# Fitting a minibinder to a greasy patch with polar edges

Valine, alanine and leucine side chains offer a binder little to hydrogen-bond with, so covering them is largely a matter of shape. At this site they lie beside a lysine, a serine, a threonine and backbone groups that would need new partners if cut off from water. The chemical problem is to satisfy both kinds of surface at once.

The target is plasma membrane ATPase proteolipid 2 from Cichlidogyrus casuarinus, possibly just one domain of it, and the binder is a 76-residue miniprotein. All structures and outcomes here come from computation, with no affinity measured.

Target sequence: MTLDSNWIGSWKLTSSENFDELMQAYGVNAVTRKAACVLSPVLTISDEGEGKYKIKSESTLKTTSFTFKLNEEFEESTPDDATVKTSIKKESEQKLIQIQQASGSRPETKITREIADNTLTINYETGTVVCKRVYTKK

Starting binder: QKEQRKKELKQFIKINSDPLSKSPPLTKFLQKILNSDNFAYIDEKEAEEIKEEVAKSGDDTLQEIFKVIFFFIKSQ

In silico complex, binder last:
């Protein structure tokens, strides 16, 4: 199972909706949430070979990354400093679905990643919070 | 990039203007950093004095602001 080459590259955040609410659901303190909301992270998706991929997010506050194979469970260290069990599956050539299992007081999160042309849209759904973050390919 | 980090720090200061108004020394310190030619350089003695003053205030918001600013000013 492989990702289409259109996923591979660097993506710059260009819009964000309800990110403060998402971080609040994860228990992130108010000052850190305000800081994170002024940032424009660069997200890099790379082909690591042997069916492995890496997603790296770089911002002023933090750089995080994880390596994964499609349909295989792994542990992710999240930007909010949690460790969650998660898996990423391909719904279509342009759509990935990730479920981050609940961990302690951190709720389960569904993450939908979709590409269209030079746009990567990431939707986070946890409880009643829906956060939308849109990236443009660099 | 230093220009992107400077822009981010300006916005961060703007959205935290209410809590910052309670500490003129911290506010002045942040303005010095914004205006410096070497964004990465911090007067460590002044920073420690500001840290101690903010801690004595008991204001958790100011203490968190002080911690967070170093993410904006680390150099590349």
């Amino acid at each position: 199972m492989t990702l289409d080459s259109n996923w591979i590259g660097s993506w710059k955040l260009t819009s964000s909706e309800n990110f403060d609410e998402l971080m609040q659901a994860y228990g992130v303190n108010a000052v850190t949430r305000k800081a994170a909301c002024v940032l424009s992270p660069v997200l890099t998706i790379s082909d690591e070979g042997e069916g492995k991929y890496k997603i790296k997010s770089e911002s002023t506050l933090k750089t995080t990354s994880f390596t994964f194979k499609l349909n295989e469970e792994f542990e992710e260290s999240t930007p909010d400093d949690a460790t969650v069990k998660t898996s990423i599956k391909k719904e279509s050539e342009q759509k990935l679905i990730q479920i981050q299992q609940a961990s302690g007081s951190r709720p389960e999160t569904k993450i939908t990643r979709e590409i269209a042309d030079n746009t990567l849209t990431i939707n986070y759904e946890t409880g009643t919070v829906v956060c939308k973050r849109v990236y443009t390919k660099k | 990039q230093k220009e992107q980090r400077k822009k981010e720090l300006k916005q961060f200061i703007k959205i935290n203007s209410d809590p910052l108004s309670k500490s003129p020394p911290l506010t002045k310190f942040l303005q010095k950093i914004l205006n410096s030619d070497n964004f990465a350089y911090i007067d460590e003695k002044e920073a420690e004095e500001i840290k101690e003053e903010v801690a004595k205030s008991g204001d958790d918001t100011l203490q968190e602001i002080f911690k967070v600013i170093f993410f904006f000013i680390k150099s590349q």

On the target, the site included a helix bearing Val31, Lys34, Ala35 and Val38, and loops bearing Leu39, Ser40, Thr60 and Leu61. The binder faced it with helices 1 and 4. A script chose the mutations, making each variant from the best design so far and comparing the two.

## The helices over target Val31 and Lys34

The first variant combined Ile65Leu and Phe71Tyr in binder helix 4, where Ile65 had rested on target Val31 and Phe71 on Thr60 and Leu61. It ranked worse than the start and could not be placed reliably on the target. The shifted branch of leucine or the added hydroxyl of tyrosine may have been responsible.

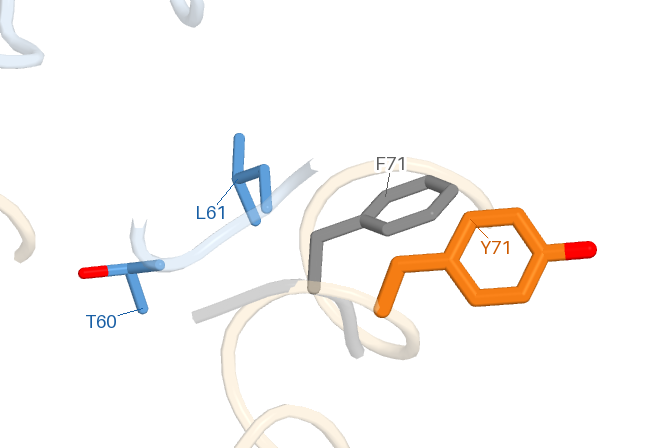
Phe71Tyr near target Thr60 and Leu61, with the old side chain gray, the new one orange and target residues blue, as in all the close-ups. Dashes in these pictures mark polar contacts in a single prediction; only those that persist from model to model count as bonds in the text.

Ile65Lys changed only the isoleucine touching target Val31. Predicted binding was weaker, and the binding geometry was uncertain. A charged side chain is probably a poor cover for a valine, though charge cannot explain the previous result.

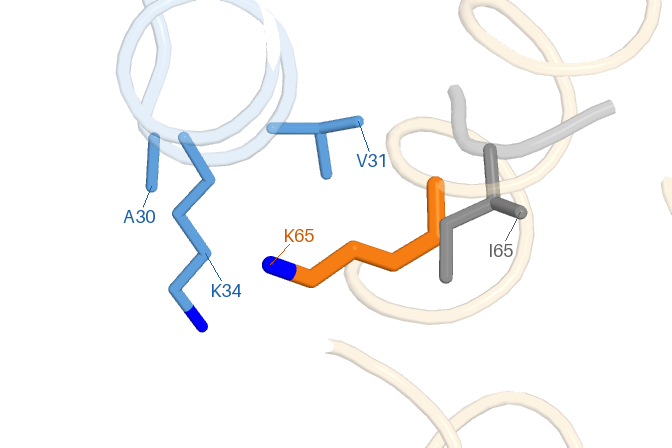
Ile65Lys, superimposed on the earlier design's pose, near target Ala30, Val31 and Lys34.

Ile15Leu and Glu64Ser came together, replacing a helix 1 residue that lay against target Lys34 and a helix 4 residue that touched Val31. The modelled interface improved, and both were carried forward. Leu15 kept its contact and gained a backbone hydrogen bond with Lys34, while Ser64 still met Val31. The new bond may have helped, as may removing a charge beside a nonpolar group.

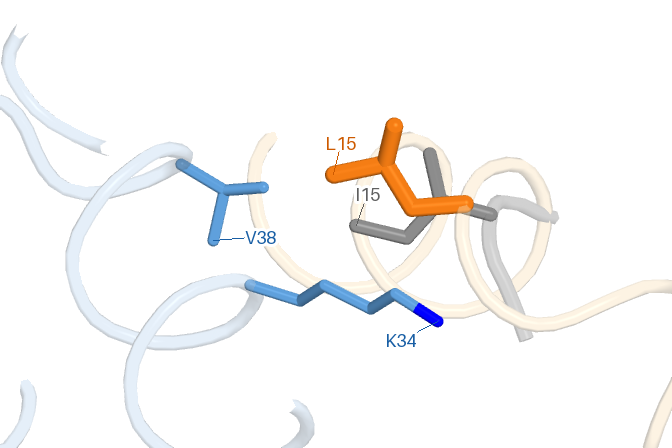
Ile15Leu beside target Lys34 and Val38.

## Helix 1 along the target's helix and loops

Binder Glu8 lay across target Val38 and Leu39 and hydrogen-bonded to Thr60. Shortening it with Glu8Asp gave a far poorer predicted binder, with no dependable pose. Aspartate keeps the charge but is one methylene shorter, so reach probably mattered.

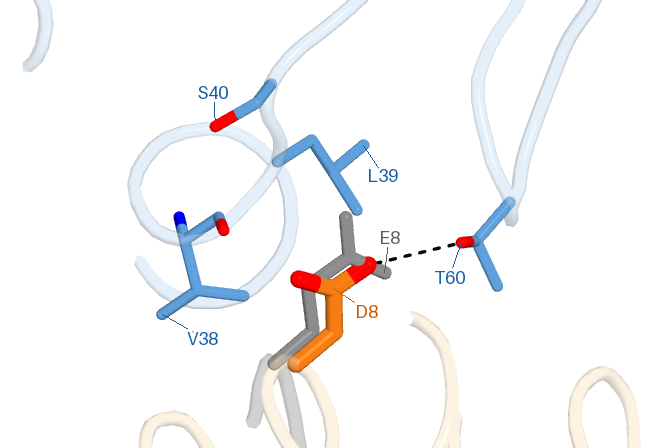
Glu8Asp with target Val38, Leu39, Ser40 and Thr60.

Phe12Ile replaced the binder ring that covered target Val31, Lys34 and Ala35. This variant ranked far worse, and its position on the target was unresolved. Isoleucine is hydrophobic too, but presumably could not spread over the same surface.

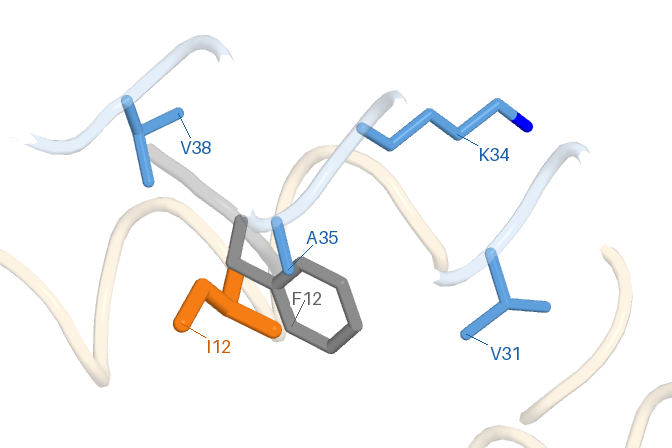
Phe12Ile facing target Val31, Lys34, Ala35 and Val38.

Glu8Val put a nonpolar group in place of the glutamate spanning target Val38, Leu39 and Thr60. Predicted binding was much weaker, and no convincing arrangement emerged. Valine might seem to suit those greasy neighbours, but it has neither the length nor the hydrogen-bonding tip of glutamate.

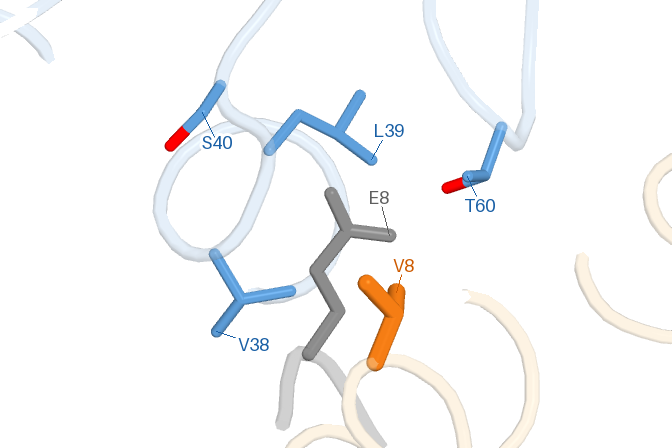
Glu8Val near target Val38, Leu39, Ser40 and Thr60.

With Phe12Gln, the ring on target Val31, Lys34 and Ala35 became a flexible amide. The modelled interface deteriorated sharply, leaving the docking in doubt. Like isoleucine, glutamine lacks the broad, flat face that this spot seemed to need.

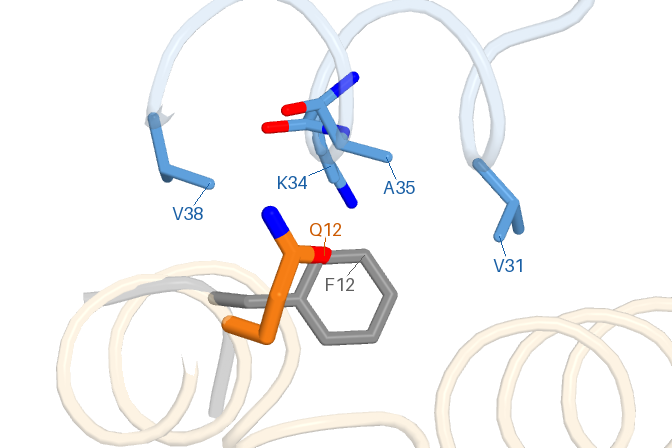
Phe12Gln, overlaid on the earlier design's pose, with target Val31, Lys34, Ala35 and Val38.

Glu8Ile was paired with Gln11Glu, changing the binder's hydrogen-bond partner for target Thr60 and a glutamine that leaned on Val38. The pair ranked far worse and yielded no trustworthy complex. Losing Glu8 could have been enough, given the earlier results, but the effect of Gln11Glu alone was unknown.

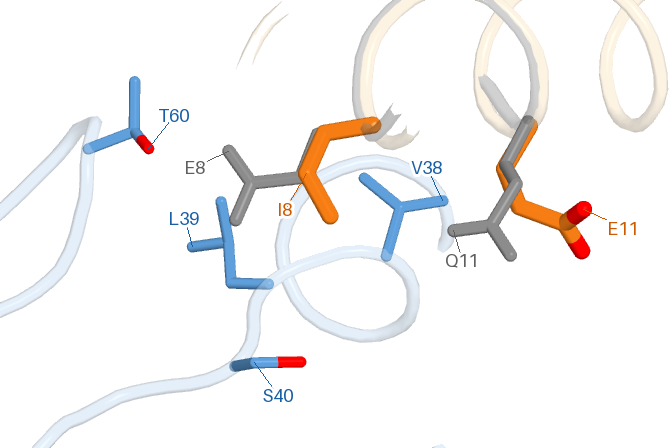
Glu8Ile and Gln11Glu, overlaid on the earlier design's pose, near target Val38, Leu39, Ser40 and Thr60.

## Around target Val38, Thr60 and Leu61

In binder helix 4, Phe72Val shrank a side chain that sat against target Thr60 and Leu61. The result was a much poorer predicted binder whose placement was unclear. Valine was probably too small to fill the space beside this loop.

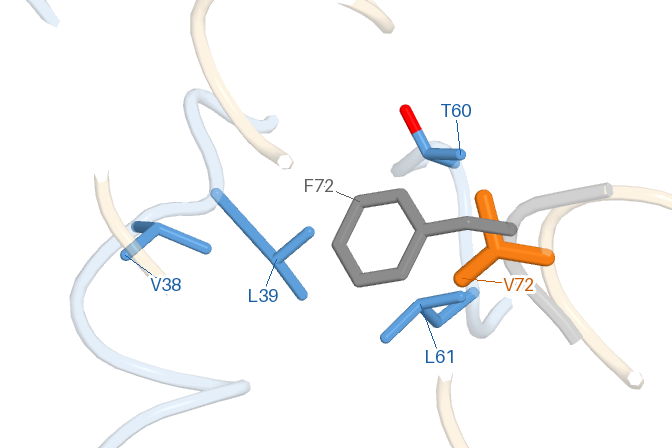
Phe72Val, superimposed on the earlier design's pose, with target Val38, Leu39, Thr60 and Leu61.

Gln11Arg and Ile13Val were introduced together in helix 1. Gln11 had touched target Val38, whereas Ile13 had no lasting target contact. Predicted binding was stronger, so both mutations stayed. Arg11 still lay against Val38 and now hydrogen-bonded to its backbone, while Val13 made no steady contact. Arginine's long chain and donor-rich tip offer a plausible explanation, though it was never tested alone.

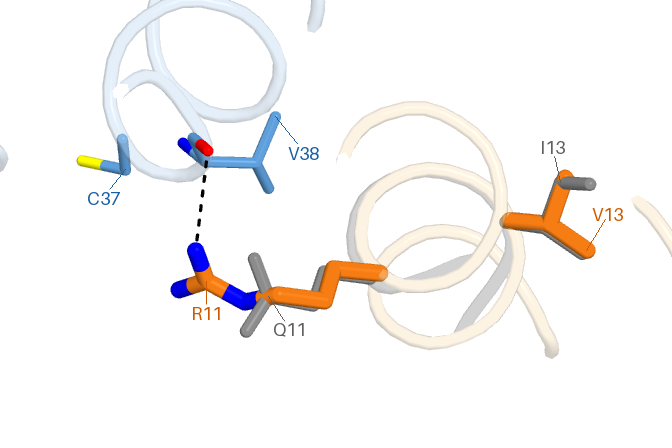
Gln11Arg and Ile13Val, with target Cys37 and Val38.

Phe71Leu and Phe72His altered neighbouring binder rings, the first then touching target Leu61 and the second Val38 and Thr60. The variant ranked far worse. Leu71 only grazed Leu61, and His72 lay against Thr60 and Leu61. Binder Val68 gained contact with target Ala35 and binder Ser75 hydrogen-bonded to the Thr60 backbone, but Arg11 lost its bond to Val38. The new contacts apparently could not offset that loss and the thinner hydrophobic cover.

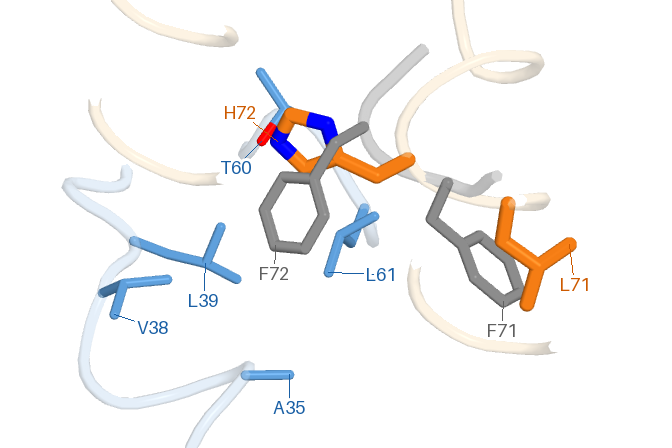
Phe72His and Phe71Leu with target Ala35, Val38, Leu39, Thr60 and Leu61.

## Helix 1 and the scaffold behind it

Gln4Phe changed a binder residue that just brushed target Lys12 and Ser40, while the accompanying Phe12Asp replaced the ring over Val31, Lys34, Ala35 and Val38. Predicted binding was far weaker, with no credible pose. Removing the ring and putting a charge on that mostly nonpolar surface was the likelier cause, although Gln4Phe may have contributed.

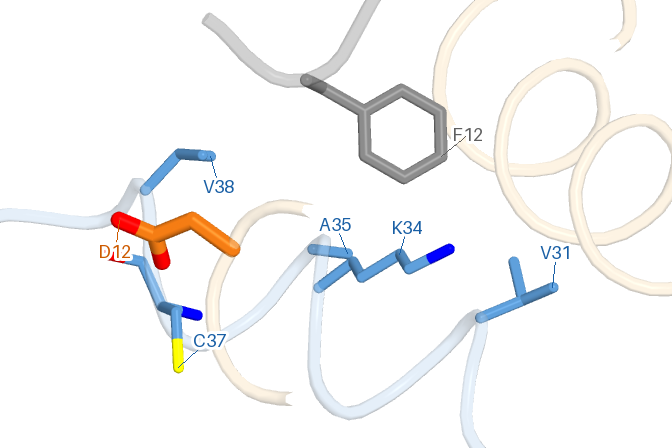
Phe12Asp, overlaid on the earlier design's pose, facing target Val31, Lys34, Ala35, Cys37 and Val38.

Leu26Phe lay in binder helix 2, where the leucine made no consistent contact with the target. It produced a better predicted binder and was retained. Phe26 had no steady target contact either, so the contacts do not explain the gain. The ring may have altered packing within the binder.

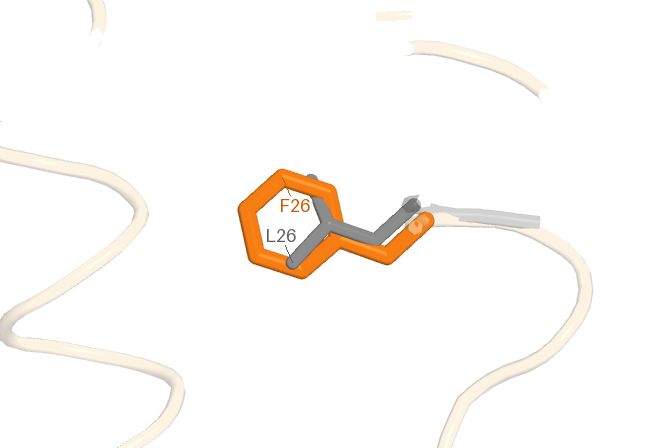
Leu26Phe, with no target residue close enough to be drawn.

## Helix 4 from target Val31 to Leu61

Ser64Ile enlarged the binder serine beside target Val31. The modelled interface deteriorated, even though Ile64 kept that contact. Extra hydrophobic bulk apparently brought no net benefit here.

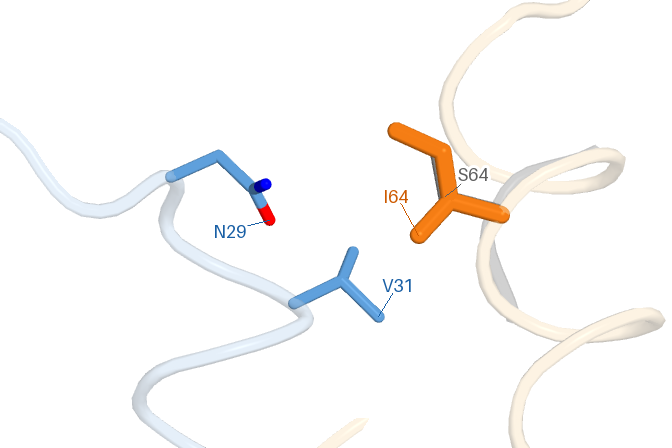
Ser64Ile near target Asn29 and Val31.

Ser64Val placed a smaller nonpolar group at the same contact with target Val31. It ranked far worse than the best design so far, and its pose was unreliable. Size alone cannot explain why valine fared worse than isoleucine. Both branch close to the backbone and lack serine's hydroxyl, either of which may have been a drawback.

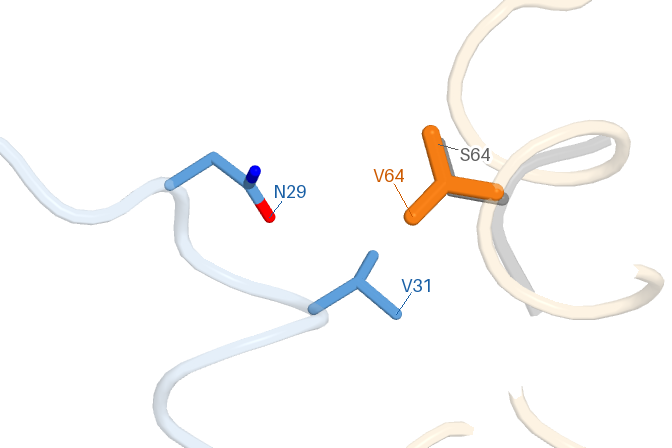
Ser64Val near target Asn29 and Val31.

Phe12Ile returned alongside Val68Leu. Binder Phe12 had covered target Val31, Lys34 and Ala35, and Val68 had only skimmed Val31 and Ala35. This was a far poorer predicted binder, without a well-defined position on the target. A larger residue at 68 evidently did not make up for the missing ring.

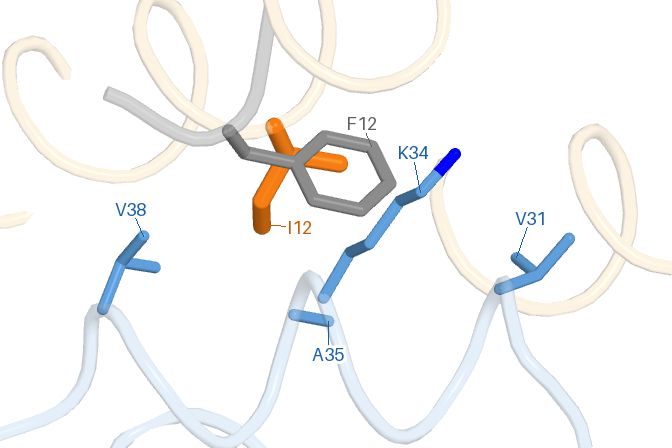
Phe12Ile facing target Val31, Lys34, Ala35 and Val38.

Phe71Met exchanged the binder ring on target Leu61 for a flexible nonpolar chain. The variant ranked better and was kept. Met71 preserved the Leu61 contact, and binder Ser75 came to rest on Thr60. Unbranched methionine may have fitted the loop more readily than the rings or the leucine tried here, although tyrosine and leucine had each come with another mutation.

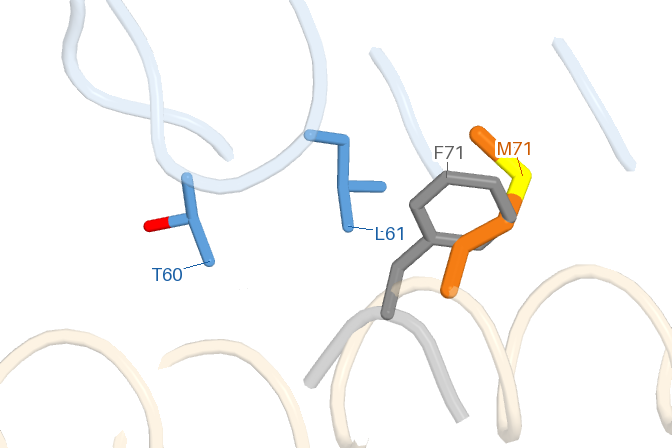
Phe71Met beside target Thr60 and Leu61.

## What this target wants from a binder

The best design overall carried Gln11Arg, Ile13Val, Ile15Leu, Leu26Phe, Glu64Ser and Phe71Met. It ranked far better than the start, and its interface was predicted with confidence.

Final binder: QKEQRKKELKRFVKLNSDPLSKSPPFTKFLQKILNSDNFAYIDEKEAEEIKEEVAKSGDDTLQSIFKVIFMFIKSQ

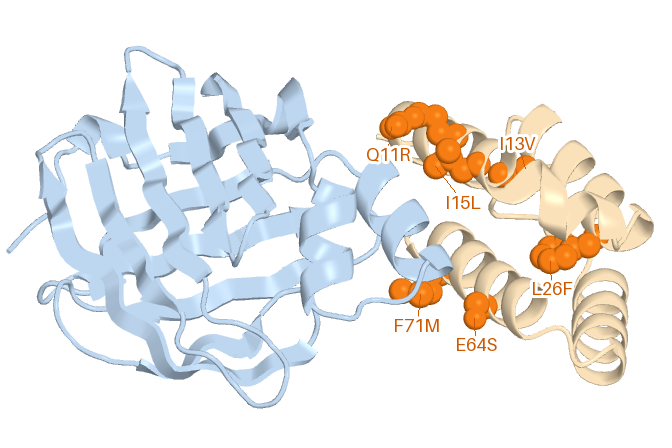
The whole final complex, with the target pale blue, the binder pale orange and side chains that differ from the start as orange spheres.

The predictions favor a nonpolar centre built on two binder rings: Phe12 over target Val31, Lys34, Ala35 and Val38, and Phe72 against Leu39, Thr60 and Leu61. Around them, they favor hydrophobic Ile65 on target Val31 and flexible Met71 on Leu61, with Val68 resting on Ala35.

At the edges, they favor long side chains that cover carbon and end in a polar group. Binder Glu8 crossed target Val38 and Leu39 and hydrogen-bonded to Thr60 and the Ser40 backbone, while Arg11 reached the Val38 backbone. Binder Leu15 and Asn16 engaged target Lys34, Arg5 and Ser75 touched Thr60, and a small serine suited position 64. The support for Arg11, Leu15 and the move from glutamate to Ser64 came from paired mutations, so it is less direct.

The predictions argue against shortening Glu8 or making it nonpolar, replacing Phe12 or Phe72 with smaller residues, putting lysine at 65, and placing valine or isoleucine at 64.